# Side-chain requirements of a minibinder against a Brucella DUF2441 protein

The target is a DUF2441 domain-containing protein from Brucella, and the sequence shown may be one domain of it. Its binding site combines helices, strands and loops, with hydrophobic, polar and charged side chains.

Target: MQLRPATYWHLASRNSLIFNNAHFAKGYVQSISAIAVGEMAGCTTLYAAAGAEQRKEDIFETVRAKRFPHLPSRSKALFCFNSRVDAERAYIEWFNGANKELVELSIAEDAVIHTADSRLLNAAESEWENRANLYWTGASTDDPLFETIVHGHVFFPGWQEKPFGMLDPRQFRPA

Starting 76-residue minibinder: MKIDIELSEEIQKLLEFAIEKLKKMGVEINEDIVNYLAKQLKIVNEKVSDPKLKIKFAAQVAYMVMNSKDYADRKR

All structures, and all judgments of whether an edit helps or harms binding, are computed rather than measured. Each variant is built on and compared with the reference, the best design so far. Edits always refer to binder residues.

## 1. M64Q

M64, in binder helix 3, packs against target I32 and C43. The variant ranks far lower. No reliable pose emerges, so new contacts are unknown, but a polar amide probably suits this hydrophobic patch poorly.

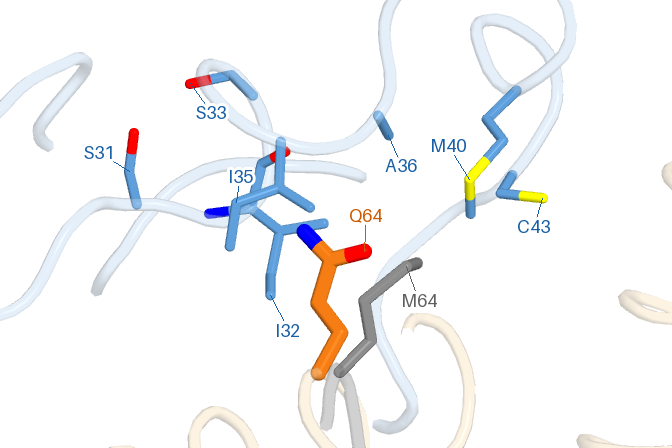
M64Q overlaid on the reference pose near target I32 and C43, with the old side chain gray, the new one orange and target residues blue. Only one of the repeated predictions is pictured each time, with dashes for its possible hydrogen bonds; the text goes by what most predictions agree on, which may be fewer bonds.

## 2. Q40L and Y71L

Q40, in helix 2, touches target C43 and hydrogen-bonds to the T44 backbone. Y71, in helix 3, lies against target H10, Y47, F79, F81, W94 and F95 and bonds to the L11 backbone. A much weaker binder is expected, and its placement is uncertain. Leucine can make neither side-chain hydrogen bond, although either edit could be responsible.

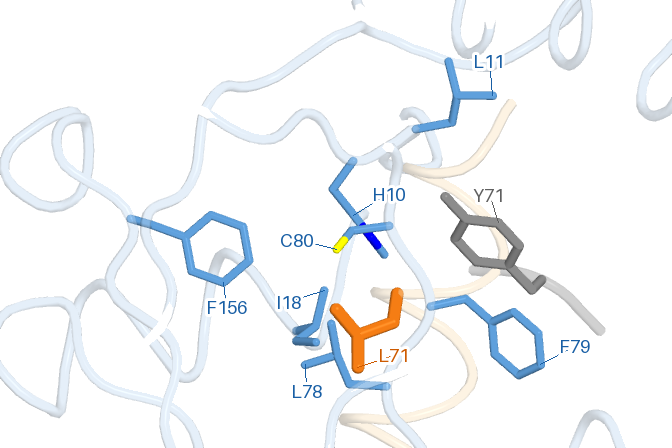
Y71L overlaid on the reference pose near target H10, L11 and F79.

## 3. L53R, F57M and A72S

In helix 3, L53 has no steady target contact, F57 touches target M40, and A72 touches target L46. This variant ranks far higher and becomes the reference. R53 forms a salt bridge with target E39, M57 reaches both E39 and M40, and S72 stays against L46. The added charge pair is a plausible cause, though it is not isolated.

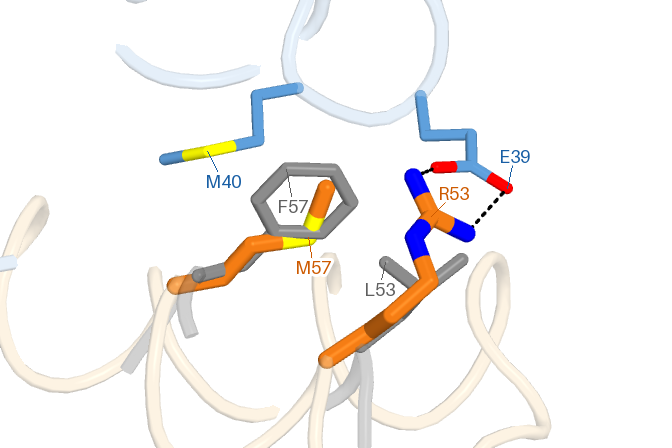
F57M and L53R beside target E39 and M40.

## 4. N67I

N67, in helix 3, hydrogen-bonds to the backbone of target Q30. The variant is expected to be a stronger binder, and the edit is kept. I67 packs against target I18 and I32, suggesting that hydrophobic burial is worth more here than the hydrogen bond.

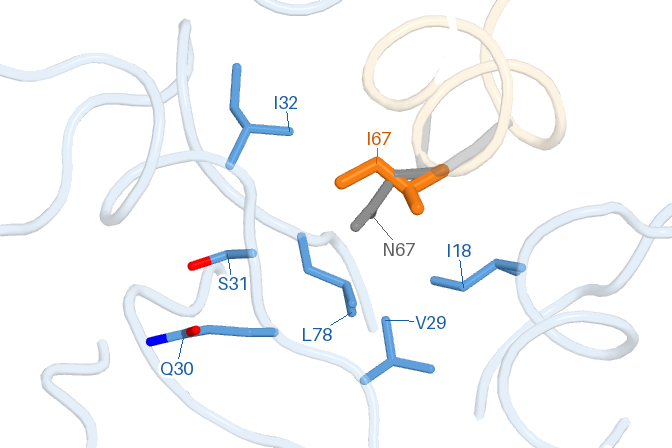
N67I among target I18, V29, Q30 and I32.

## 5. K21Q and R74D

K21, in helix 1, touches target F172. Binder R74, in the C-terminal tail, packs against target Y47, W94 and F95 and pairs with E147, while lying near the target's own R74. The result ranks far lower. Q21 still touches F172, but D74 has no steady contact. Lost packing and charge reversal near E147 are the likelier causes.

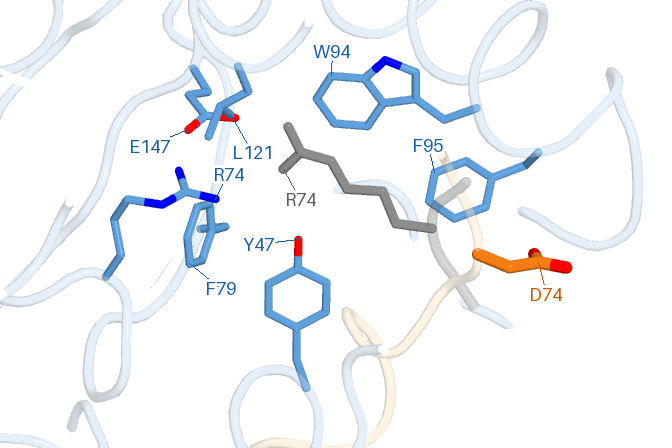
R74D near target Y47, W94, F95 and E147.

## 6. Y71D and K75P

Y71 sits among target H10, F79, F81, W94 and F95 and bonds to the L11 backbone. K75, in the tail, touches target W94 and shares a backbone hydrogen bond with it. The pair ranks higher and is carried forward. D71 touches target F79 and bonds to its backbone, while P75 rests on W94 and bonds through its own backbone to target Y47. New hydrogen bonds and a stiffer tail may together outweigh the lost aromatic packing.

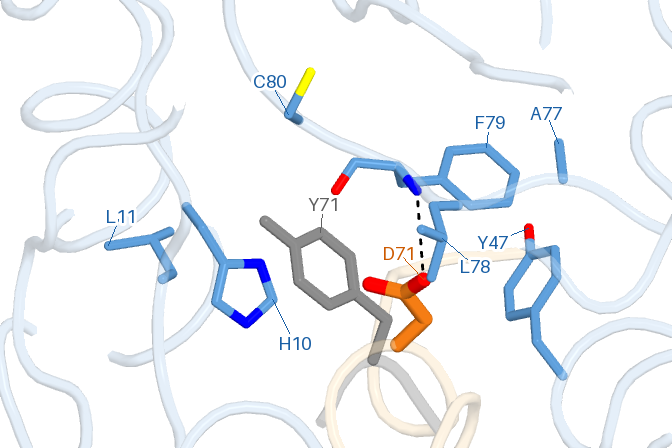
Y71D near target H10, L11 and F79.

## 7. D73Y and R76K

In the tail, D73 touches target F95 and forms a salt bridge with K100. R76 packs against target Y47 and E53 and hydrogen-bonds to K56 and the Y47 and A50 backbones. The variant is expected to be a far weaker binder. The pose shifts: Y73 meets target Y47, F79 and E57, while K76 only grazes E53. These contacts apparently cannot replace the lost salt bridge and arginine hydrogen bonds.

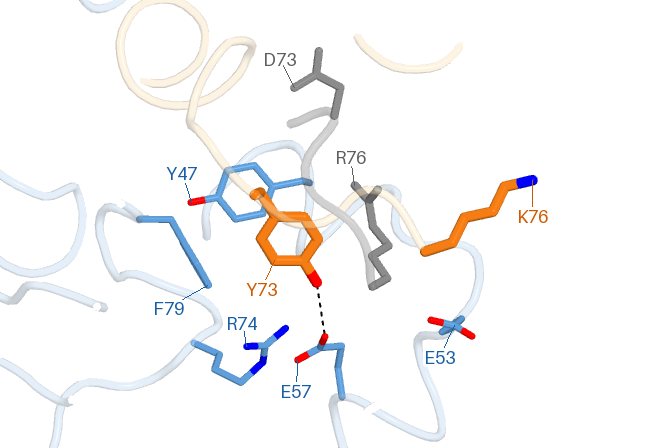
D73Y and R76K near target Y47, E53, E57 and F79, with the old binder overlaid on the new pose.

## 8. V61L

V61, in helix 3, makes only marginal contact with target M40. The variant ranks lower. L61 packs against M40, but binder I43 and M64 both lose target C43, so the larger side chain may displace its neighbours.

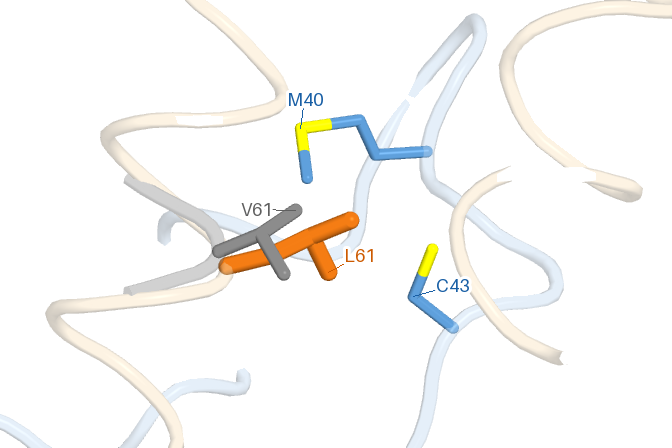
V61L beside target M40 and C43.

## 9. K21M, V27A and K39F

K21 has no steady contact in this reference, loop residue V27 touches target L17, and K39 in helix 2 brushes target A49. A weaker binder is expected. A27 still meets L17, while M21 and F39 make no steady contact. Binder P75 loses its bond to target Y47, but the contacts identify no clear cause.

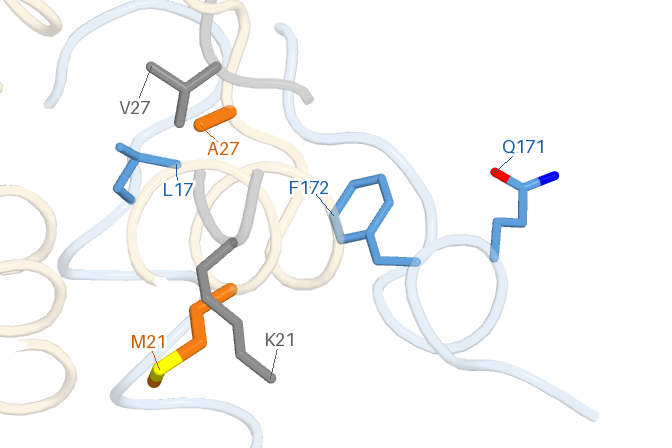
V27A and K21M near target L17, Q171 and F172.

## 10. Y36F and I67V

Y36, in helix 2, packs against target T45, L46 and A49 and hydrogen-bonds to the T44 backbone. I67 contacts target I18, V29, I32 and L78. Together the edits rank lower. F36 keeps the packing but lacks the bonding hydroxyl, and V67 retains only V29. Either loss could matter.

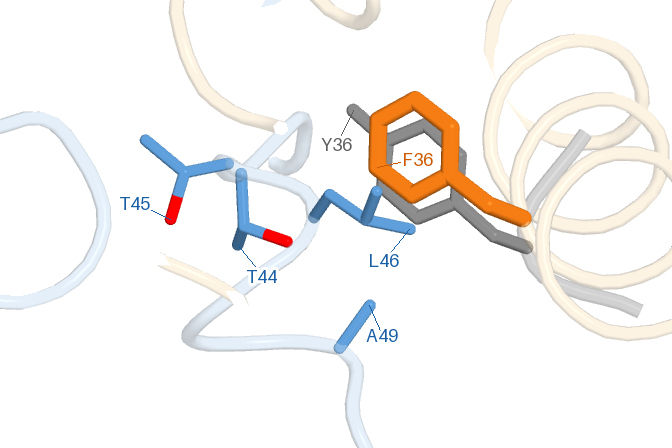
Y36F beside target T44, T45, L46 and A49.

## 11. V27I, I43T and D70A

V27 touches target L17, and I43 in helix 2 touches target G42 and C43. D70, in helix 3, hydrogen-bonds to target H10, S13 and S16. This combination is expected to bind far more weakly. I27 keeps L17, T43 keeps only G42, and A70 merely grazes target I18. Removal of the carboxylate's hydrogen-bond network is the most likely cause.

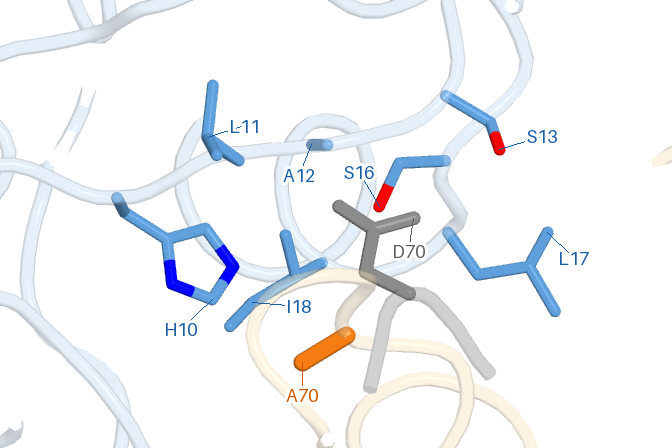
D70A near target H10, S13, S16 and I18.

## 12. Q60I and M64I

Q60, in helix 3, packs against target I35 and M40, and M64 against target I32 and C43. The variant ranks lower. I60 retains only M40 and I64 only I32. Short, branched side chains probably cannot span these pairs, so hydrophobicity alone seems insufficient.

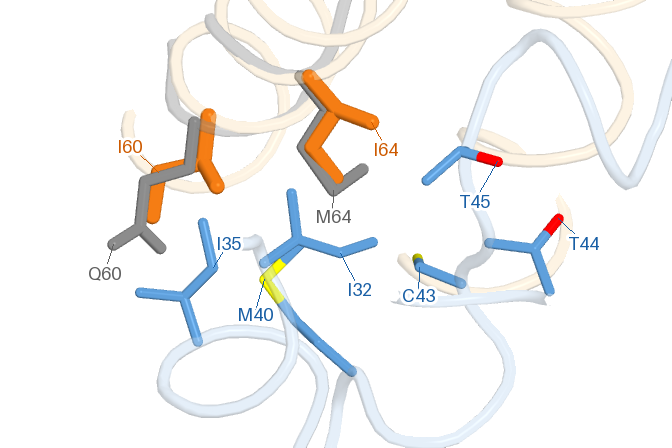
M64I and Q60I near target I32, I35, M40 and C43.

## 13. R53L, D71N and P75K

R53 pairs with target E39, D71 bonds to the target F79 backbone, and P75 contacts target Y47 and W94. The expectation is a much weaker binder. L53 loses the salt bridge, N71 touches F79 without the hydrogen bond, and K75 bonds to W94 instead of Y47. The result supports the earlier gains as a group without separating them.

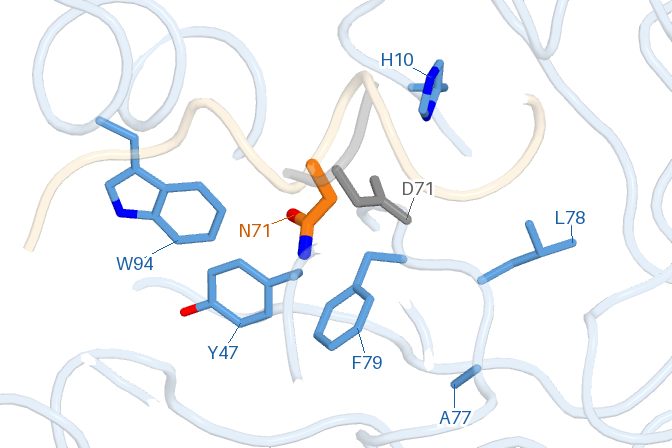
D71N near target Y47, L78 and F79.

## 14. R76L

R76, the last binder residue, packs against target Y47 and E53 and hydrogen-bonds to the Y47 and A50 backbones. Alone, this edit ranks far lower. L76 makes only glancing contacts. Since lysine also held poorly here, the guanidinium group's hydrogen bonds probably matter beyond its charge.

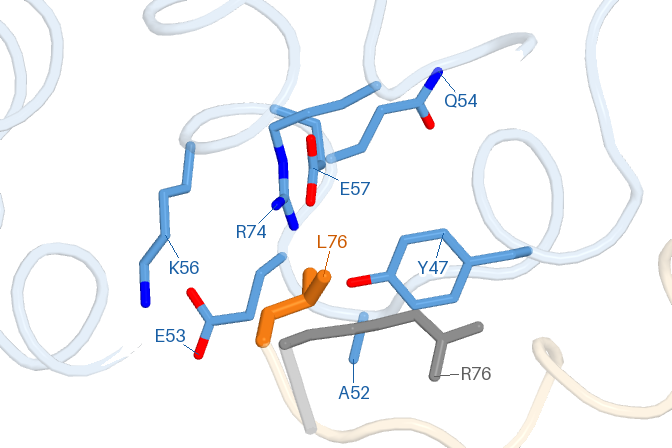
R76L near target Y47, E53 and K56.

## 15. M1L, M25R and K56F

M25, in helix 1, packs against target F172, whereas binder M1 and K56 have no steady contact. The variant falls far lower in rank. The pose shifts, R25 only skims target N21 and P169, and L1 and F56 stay unengaged. Lost hydrophobic packing may contribute, as may changes within the binder.

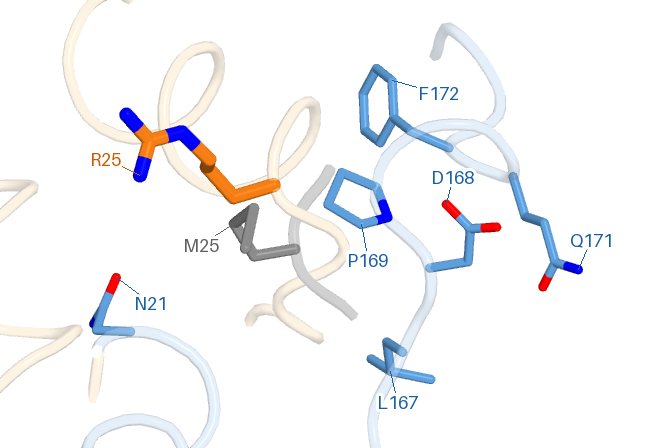
M25R near target N21, P169 and F172.

## 16. I43Y and R74M

I43 touches target G42 and C43. Binder R74 packs against target Y47, F79 and W94 and pairs with E147. A far weaker binder is expected. Y43 trades C43 for target M40 and A41 and bonds to the G42 backbone, while M74 scarcely reaches Y47 and F79. As with R74D, the lost salt bridge and aromatic packing are plausible causes.

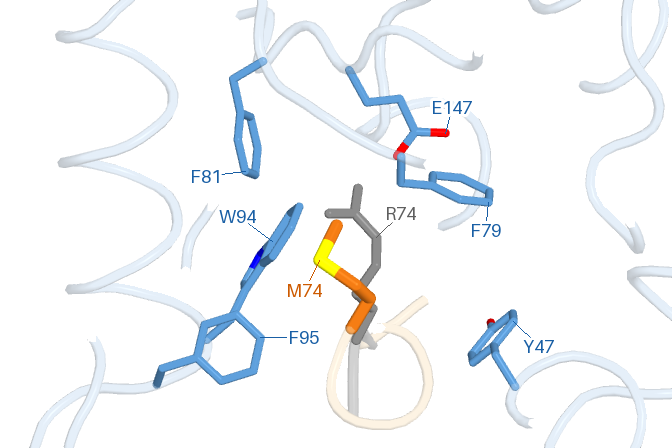
R74M near target Y47, F79, W94 and E147.

## 17. A62I

A62, in helix 3, has no steady target contact. The variant ranks far lower. I62 makes none either, and binder K69 loses target L17. The contacts do not explain so large a drop; isoleucine may crowd the binder's own fold.

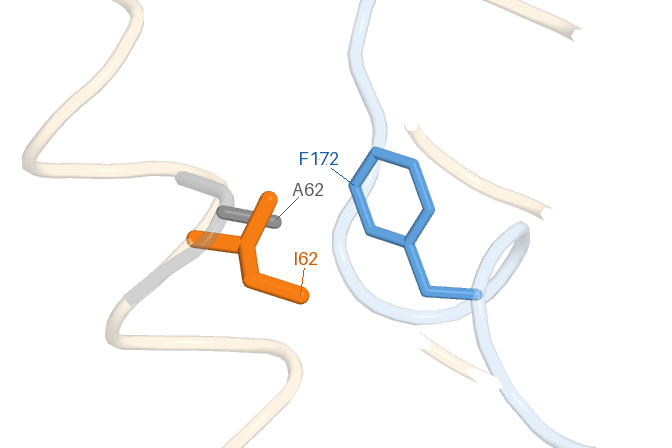
A62I with target F172.

## Best design and interface preferences

The best design is variant 6, carrying L53R, F57M, N67I, Y71D, A72S and K75P. It ranks far higher than the start and has a confidently predicted interface.

Final sequence: MKIDIELSEEIQKLLEFAIEKLKKMGVEINEDIVNYLAKQLKIVNEKVSDPKRKIKMAAQVAYMVMISKDDSDRPR

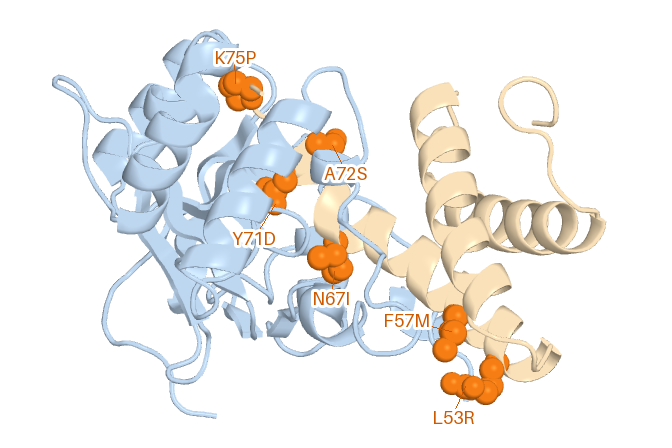
The final complex, with the target pale blue, the binder pale orange and side chains that differ from the start as orange spheres.

The predictions favor an interface carried mainly by helix 3 and the tail. Single edits support methionine at 64 against target I32 and C43, isoleucine at 67 against target I18 and I32, and arginine at 76 for the target backbone at Y47 and A50.

Combined edits give less direct support to four binder charges: R53 facing target E39, D70 facing target H10, S13 and S16, D73 facing target K100, and R74 facing target E147. They also favor D71 with P75, the hydrogen bonds of binder Y36 and Q40 to the target T44 backbone, and binder M25 against target F172.

The predictions disfavor polar side chains at 64 and 67, removal of those charges and hydrogen bonds, and extra bulk at 61 or 62, even where the existing residue hardly meets the target.